# Study Questions: A Nanobody Against a Cupin Domain-Containing Protein

The target is a cupin domain-containing protein from Eubacteriales; cupins are known for their compact β-barrel fold. The binder is a nanobody, a single antibody domain that reaches its target mainly through three loops, CDR1, CDR2 and CDR3. Residues are counted straight along each chain shown.

Target sequence: MAFWTYYSDRESKEQTHEFDEYTVCVSGQYIEIFNDIEHVLNPGDELLVPKGTPHLGKCIAGTRTIHAFGGKRIQKD

Starting nanobody: QVQLQQSGGGLVQAGGSLRLSCAASGRIFSNYVIGWFRQAPGKEREFVGGIIWAIDVTTYADSVRGRFTISRDDAKATVYLQMNSLKPEDTAVYYCATFRFGGRIRGSDDYTIWGQGTQVTVSS

Predicted structure:
């Protein structure tokens, strides 16, 4: 679990992770762009980006987020 | 290709309990999230709670926190919504839903696969 504070407006390069990413917006506004959609996170919003999904993020200054990373739990027993 | 079949629901007096079921056909757990939404007459659909399979986390709307519990049965490919201490304002059609390629847990617009809906009526 990772905690981020963004002190300026930011836009990342597009990236792809080999892990699932769950993000909670705590303050400010965080935007994740993938599958040709802007997913806007206001405080209290939660987002899942599955592994292997090309995405980029942007935010306004003062944004704080919480990130958790997980493995795939897709198989049935 | 994934379909969600809902069951449960019905009429119950205030203070009572109901359990809703959402059974997936096919290989549902490749989708990572099952969300529960509800829509009362004349109102917009609202988030109730969700389960995130990838990290085994449940999250709830403030209006139901402490009263509703989401659980899963992996062998049956089924998610349950246990509703306790029901109030007349919980009266709504309840939907389970998922999205295949990621999205916002609380945002109904991000969900692409929906169950058929189950009426829950709570009498005073």

All structures and outcomes here are computed, not measured: the effect of each substitution is inferred from how a structure prediction model scores the interface. Whether any of these nanobodies really binds is unknown.

In the starting model, CDR3 does much of the work. Gly103 and Ile105 pair backbone to backbone with the target's Leu48 and Glu46, Phe101 makes a backbone hydrogen bond to Asn35, and Phe99 rests on Leu48. Arg104 reaches the backbone of Val40, while Arg106 forms a salt bridge with Glu46. From CDR2, Ile52 and Ile55 meet Tyr22, Ala54 touches Asp20, and Thr59 hydrogen-bonds to Glu46. Val33 in CDR1 adds a contact with Leu48. Each candidate below is compared with the parent sequence, meaning the best version up to that point.

1. Evaluate the effect of histidine in place of Phe101, glutamate in place of Gly102 and phenylalanine in place of Asp110 on the affinity of the binder for the target. All three sit in CDR3. Phe101 holds Asn35 through its backbone, Gly102 grazes Phe34, Leu48 and Pro50, and Asp110 lies near His39. Predicted affinity decreases by a large margin, and the parent sequence stands. The model no longer settles on a placement for the binder. One likely factor is glutamate's charge beside mostly nonpolar neighbours, though the three substitutions cannot be separated.

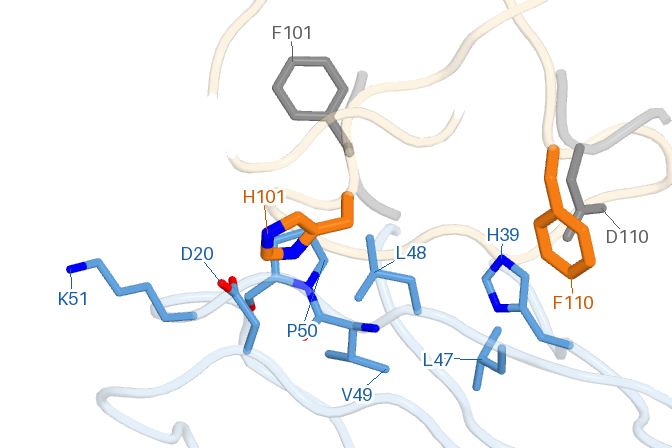
Histidine in place of Phe101 and phenylalanine in place of Asp110, laid onto the parent's pose, with old side chains gray, new ones orange and target residues including His39 and Pro50 blue. Throughout, dashed lines are the polar contacts of just the one model drawn; some don't hold up in repeat predictions, and the text doesn't count them.

2. Up, down or flat: predicted binding after tyrosine in place of Gly103, asparagine in place of Ile105 and glutamine in place of Asp110? In the parent, Gly103 and Ile105 pair with the backbones of Leu48 and Glu46, Ile105 also rests against Glu46, and Asp110 only brushes His39. Down, and far down. No reliable placement emerges, so there are no new contacts to read. Tyrosine's bulk, where glycine has no side chain, may be part of the problem.

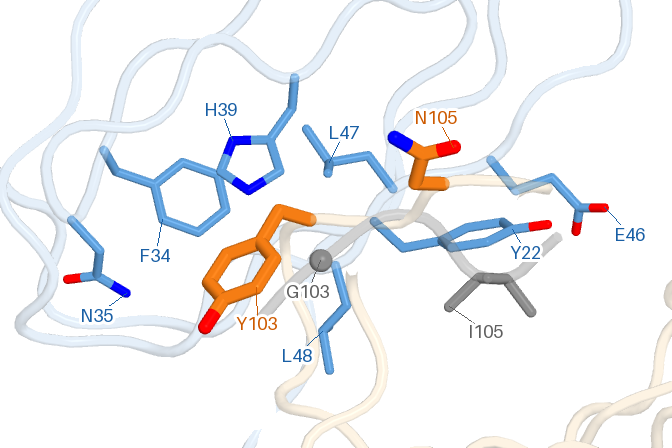
Tyrosine in place of Gly103 and asparagine in place of Ile105, laid onto the parent's pose, with target residues including Glu46 and Leu48.

3. Leucine in place of Gly102: keep or toss, binding-wise? This CDR3 glycine makes only slight contact with the target's Phe34, Leu48 and Pro50. Toss; binding is predicted to worsen greatly. Again the model finds no dependable pose. Because this substitution stands alone, the loss belongs to it. Leucine is nonpolar like its neighbours, so size is the likelier obstacle.

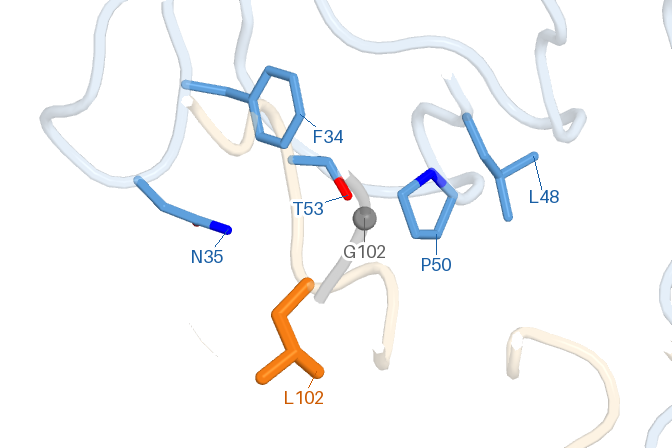
Leucine in place of Gly102, laid onto the parent's pose, with target residues including Phe34, Leu48 and Pro50.

4. Predict the outcome of serine in place of Thr59 and isoleucine in place of Gly103 on complex formation with the target. Thr59, in CDR2, hydrogen-bonds to Glu46 and lies against it; Gly103 pairs with the backbone of Leu48. Complex formation is predicted to be strongly disfavoured, with the binder's position left unresolved. Serine keeps threonine's hydroxyl, so the bulky isoleucine is the likelier culprit, but the pair was not tested separately.

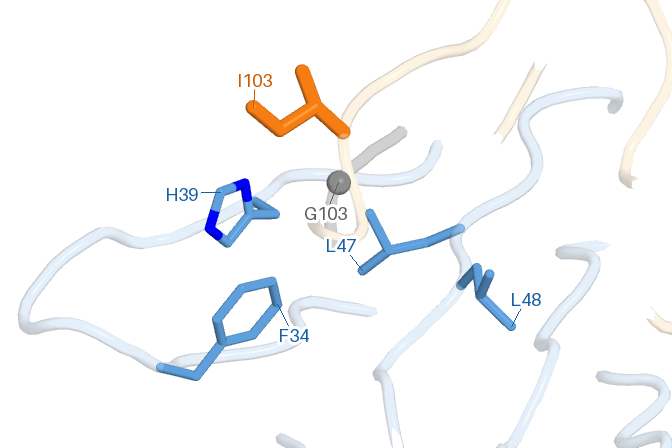
Isoleucine in place of Gly103, with target residues Phe34, His39, Leu47 and Leu48.

5. My supervisor asked me to check this, so I would be grateful for your help: is the version with phenylalanine in place of Trp53 a better binder than the parent sequence? Trp53 sits in CDR2 and has no lasting contact with the target. Yes, it is predicted to be the better binder, and phenylalanine 53 is carried forward. The new side chain makes no lasting contact either, so the contacts do not explain the gain. Phenylalanine is smaller but still aromatic, and perhaps easier to accommodate.

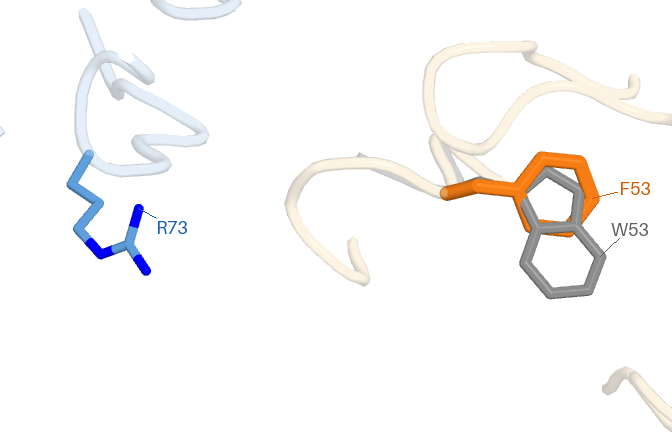
Phenylalanine in place of Trp53, with target residue Arg73.

6. Rate tyrosine in place of Phe29, alanine in place of Gly103 and lysine in place of Arg106 as positive, negative or null for affinity. Phe29, in CDR1, has no settled contact; Gly103 pairs with Leu48; Arg106 forms a salt bridge with Glu46. Strongly negative, most likely. The model cannot place this candidate with confidence. Lysine keeps arginine's positive charge, so charge loss is not the explanation. Even alanine's small side chain may be too much at position 103, but the trio hides which substitution matters.

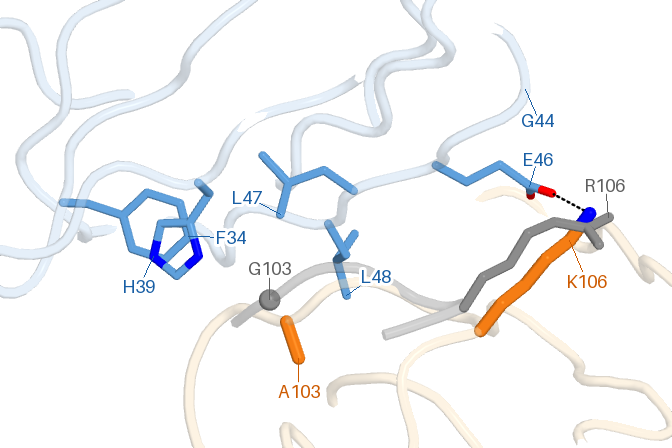
Alanine in place of Gly103 and lysine in place of Arg106, with target residues including Glu46 and Leu48.

7. Evaluate the effect of tyrosine in place of Phe29 and proline in place of Tyr32 on the affinity of the binder for the target. Both residues belong to CDR1, and neither has a stable target contact in the parent. Predicted affinity increases, and both substitutions are carried forward. Tyr29 now lies against Arg73 and Ile74 and makes a backbone hydrogen bond to Arg73, as does Ser30. Pro32 rests on Leu48 and Arg73, Phe53 also meets Arg73, and Ala54 touches Gly70. The added contact fits the gain, but credit cannot be divided between the two.

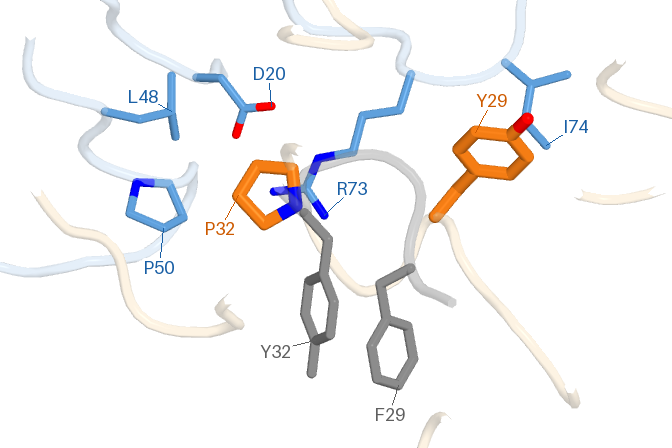
Proline in place of Tyr32 and tyrosine in place of Phe29, with target residues including Leu48, Arg73 and Ile74.

8. Up, down or flat: predicted binding after tryptophan in place of Phe53 and alanine in place of Gly103? Phe53 now lies against Arg73 and makes a backbone hydrogen bond to Gln75, while Gly103 still pairs with Leu48. Down, by a wide margin. Trp53 has no settled contact, and Tyr29 loses its hold on Arg73 and Ile74. Ala103 keeps the pairing with Leu48, and Pro32 gains Pro50. Tryptophan's greater size may disturb the CDR1 and CDR2 contacts, though two changes are in play.

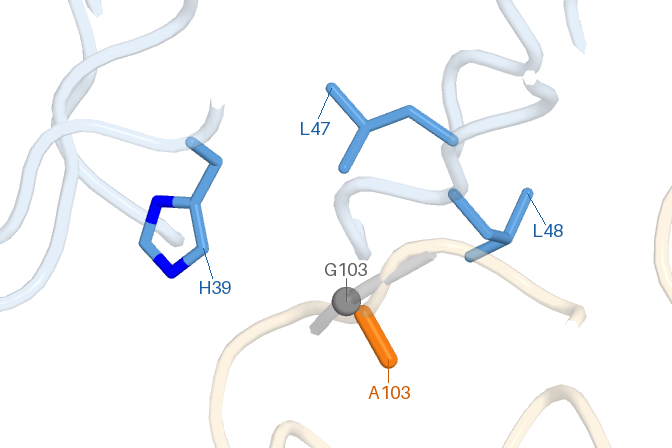
Alanine in place of Gly103, with target residues His39, Leu47 and Leu48.

9. Tyrosine in place of Ile28, tryptophan in place of Phe53 and lysine in place of Arg106: keep or toss, binding-wise? Ile28, in CDR1, has no steady partner; Phe53 touches Arg73 and bonds to Gln75 through its backbone; Arg106 holds Glu46. Toss; binding is predicted to worsen, though less drastically than in the previous candidate. Trp53 reaches Lys72, Arg73 and Ile74, and Lys106 keeps the salt bridge while adding a bond to the backbone of Gly44. Asp56 also gains a salt bridge with Lys72. Against this, Tyr29 loses Arg73 and Ile52 loses Leu48. With gains and losses mixed, the contacts do not settle the reason.

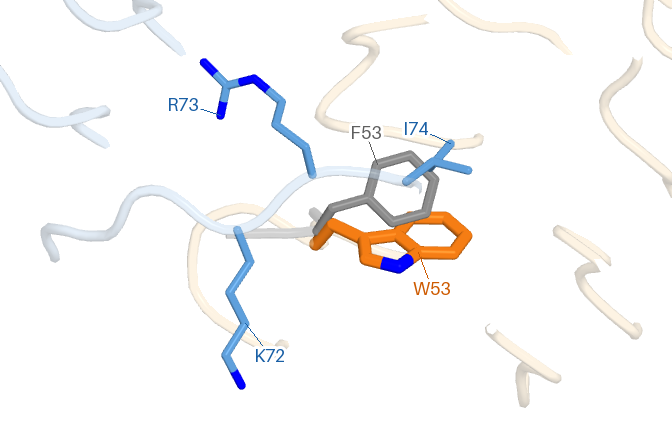
Tryptophan in place of Phe53, with target residues Lys72, Arg73 and Ile74.

10. Predict the outcome of proline in place of Val33 on complex formation with the target. Val33, in CDR1, rests on Leu48. Complex formation is predicted to be strongly disfavoured. Pro33 still touches Leu48, but Tyr29 loses its contacts with Arg73 and Ile74. Both side chains are nonpolar, so polarity is not the issue; the likelier cost is the disturbed contact elsewhere in CDR1.

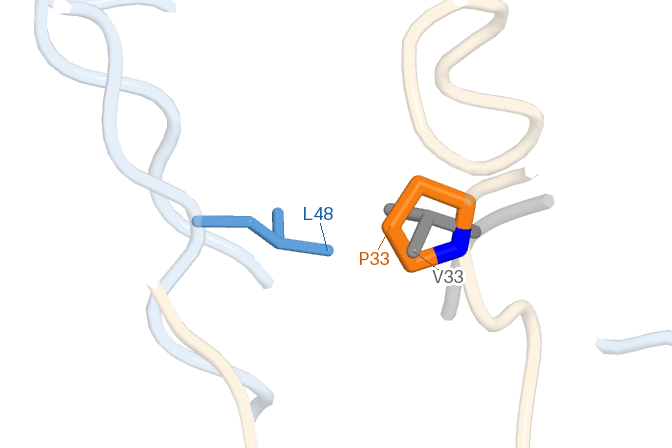
Proline in place of Val33, with target residue Leu48.

11. My supervisor asked me to check this one too: is the version with phenylalanine in place of Gly103, asparagine in place of Ile105 and glutamine in place of Asp110 a better binder than the parent sequence? Gly103 and Ile105 supply the backbone pairing with Leu48 and Glu46, and Asp110 skims His39. No, it is predicted to be a much poorer binder, without a trustworthy pose. Phenylalanine lacks tyrosine's hydroxyl but is nearly as bulky, so size at position 103 remains a plausible obstacle. The three effects are still entangled.

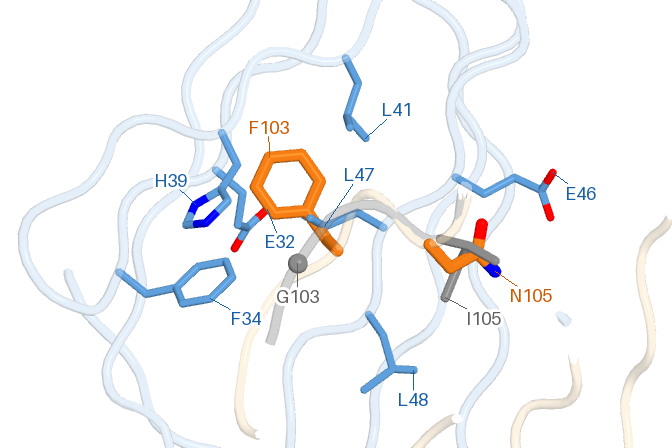
Phenylalanine in place of Gly103 and asparagine in place of Ile105, laid onto the parent's pose, with target residues including Glu46 and Leu48.

12. Rate tryptophan in place of Phe53 as positive, negative or null for affinity. Here the substitution is alone; Phe53 lies against Arg73 and bonds to Gln75 through its backbone. Strongly negative, most likely. Trp53 finds no lasting contact, and Tyr29 again lets go of Arg73 and Ile74. Both residues are aromatic, so tryptophan's extra size is the more likely difference.

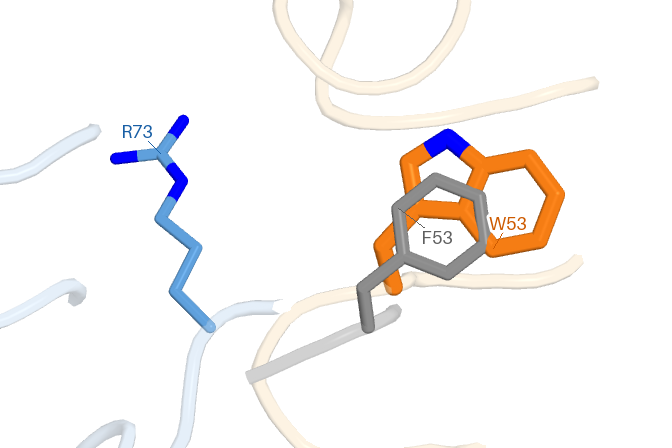
Tryptophan in place of Phe53, with target residue Arg73.

13. Evaluate the effect of phenylalanine in place of Tyr29, arginine in place of Phe101 and alanine in place of Ile105 on the affinity of the binder for the target. Tyr29 contacts Arg73 and Ile74, Phe101 makes a backbone hydrogen bond to Asn35, and Ile105 pairs with and rests on Glu46. Predicted affinity increases, and all three substitutions are carried forward. Phe29 keeps Ile74, and Ala105 keeps a backbone hydrogen bond to Glu46. Arg101 retains its backbone bond to Asn35 and adds another, which suits a long, polar side chain facing a polar residue. Thr59 loses Glu46, however, and the trio shares the credit.

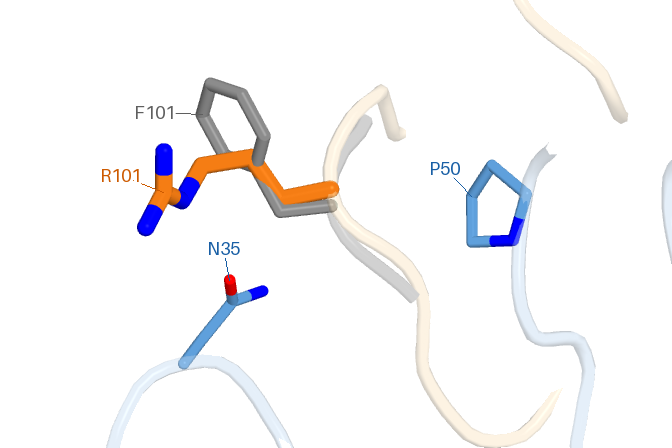
Arginine in place of Phe101, with target residues Asn35 and Pro50.

14. Up, down or flat: predicted binding after lysine in place of Val33 and serine in place of Arg100? Val33 rests on Leu48, and Arg100, in CDR3, just reaches Pro50. Down, steeply, with no convincing pose. Lysine probably puts a charge against a nonpolar leucine, though the serine may contribute.

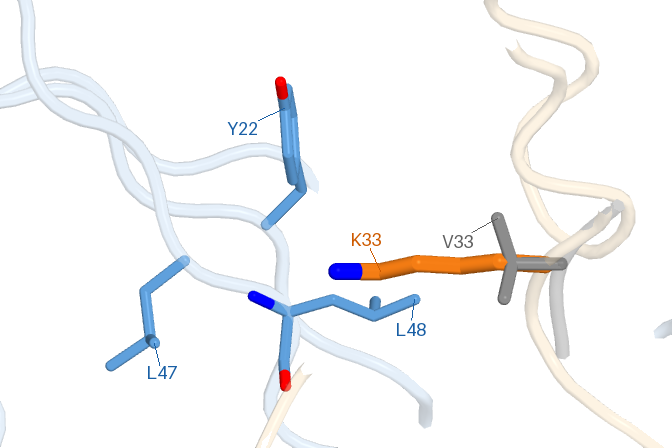
Lysine in place of Val33, laid onto the parent's pose, with target residues Tyr22, Leu47 and Leu48.

15. Valine in place of Phe53, aspartate in place of Gly103 and serine in place of Ala105: keep or toss, binding-wise? Phe53 lies on Arg73 and Ile74, Gly103 pairs with Leu48, and Ala105 makes a backbone hydrogen bond to Glu46. Toss; binding is predicted to worsen greatly, and the pose is lost. Aspartate brings both bulk and charge where glycine has neither, a plausible but unisolated cause.

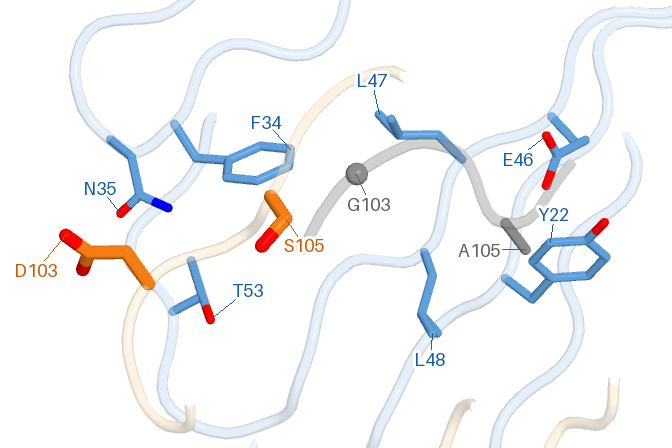
Aspartate in place of Gly103 and serine in place of Ala105, laid onto the parent's pose, with target residues including Glu46 and Leu48.

16. Predict the outcome of lysine in place of Ala54 and serine in place of Gly102 on complex formation with the target. Ala54, in CDR2, nestles among Asp20, Gly70, Gly71, Lys72 and Arg73 and pairs with the backbone of Lys72; Gly102 skims Phe34, Leu48 and Pro50. Complex formation is predicted to be strongly disfavoured, with no dependable placement. A long, positive side chain probably suits poorly a snug site beside Lys72 and Arg73, but serine's share is unknown.

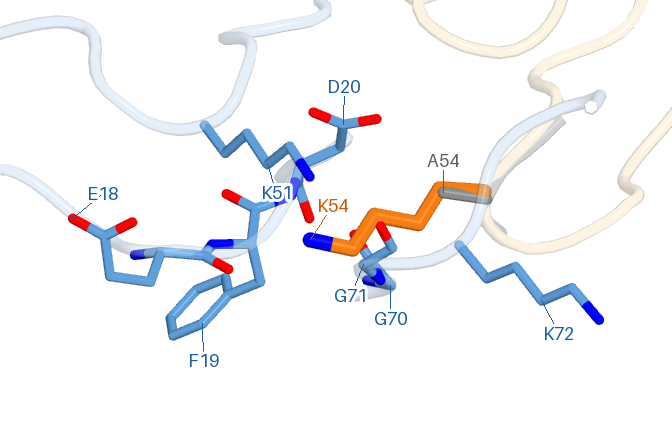
Lysine in place of Ala54, laid onto the parent's pose, with target residues including Asp20, Gly71 and Lys72.

17. One more check for my supervisor: is the version with glycine in place of Ser30 a better binder than the parent sequence? Ser30, in CDR1, makes a backbone hydrogen bond to Arg73. No, it is predicted to be a poorer binder. Gly30 loses that bond, Ala54 loses Gly71, and Ala77 loses Lys76. Removing even a small side chain may leave this part of the loop less well held.

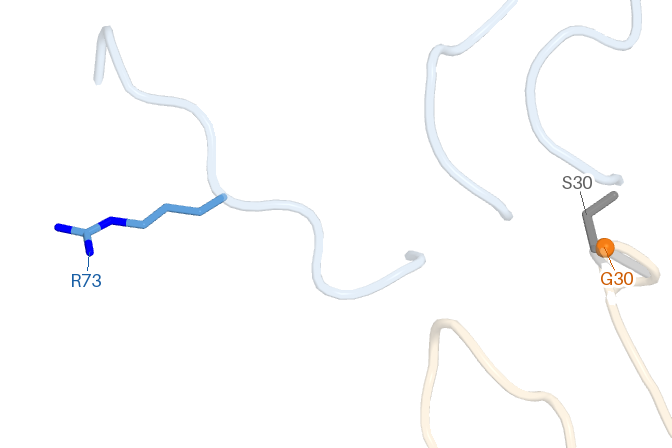
Glycine in place of Ser30, with target residue Arg73.

18. Rate glutamine in place of Arg27 and alanine in place of Gly102 as positive, negative or null for affinity. Arg27, in CDR1, comes close to Lys76, and Gly102 lightly meets Phe34, Leu48 and Pro50. Negative, most likely. Gln27 makes no lasting contact. Ala102 rests on Phe34 and Val49, but Arg101 loses its backbone bond to Asn35 and Arg104 its contact with Asp45. Alanine's added size may shift CDR3, although glutamine's part is not excluded.

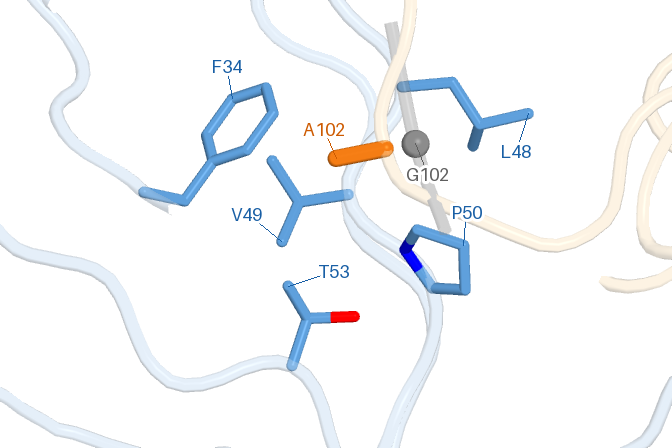
Alanine in place of Gly102, with target residues including Phe34, Leu48 and Val49.

The best sequence overall is therefore the candidate from question 13, predicted to be far better than the starting nanobody. It differs from the start by proline 32, phenylalanine 53, arginine 101 and alanine 105; position 29 is phenylalanine again.

Final nanobody: QVQLQQSGGGLVQAGGSLRLSCAASGRIFSNPVIGWFRQAPGKEREFVGGIIFAIDVTTYADSVRGRFTISRDDAKATVYLQMNSLKPEDTAVYYCATFRRGGRARGSDDYTIWGQGTQVTVSS

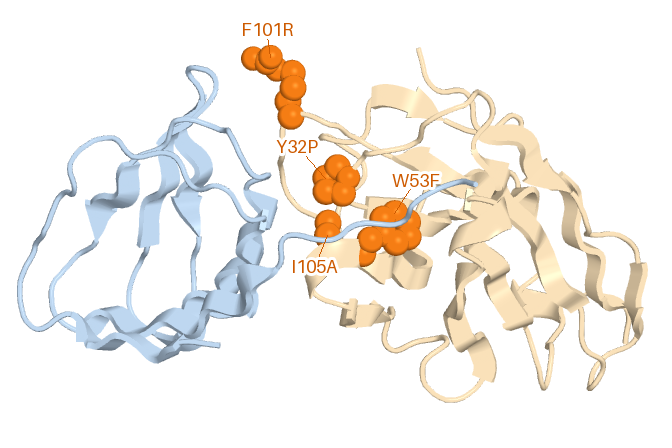
The whole final complex, with the target pale blue, the binder pale orange and the side chains that differ from the start shown as orange spheres.

What does this target want from a binder? The predictions favour a CDR3 that pairs by backbone with Leu48 and Glu46. Position 103 is best left as glycine: every larger residue tried there loses, though always in company. Glycine is also favoured at 102, where leucine fails alone. Arginine at 101 suits Asn35 and alanine at 105 is tolerated, but their gain came jointly. Arginines 104 and 106 face Asp45 and Glu46, so positive charge makes sense there; lysine at 106 appears only in losing combinations.

Around Arg73 and Ile74, the predictions favour phenylalanine at 53 over tryptophan, and serine over glycine at 30. Proline at 32 arrived in a winning pair, while position 29 appears in winning sets as both tyrosine and phenylalanine, so neither is clearly preferred. Valine at 33 should stay to meet Leu48, and small alanine at 54 fits its crowded site. The main things to avoid are bulk at the CDR3 glycines, tryptophan at 53 and, more tentatively, lysine at 33 or 54.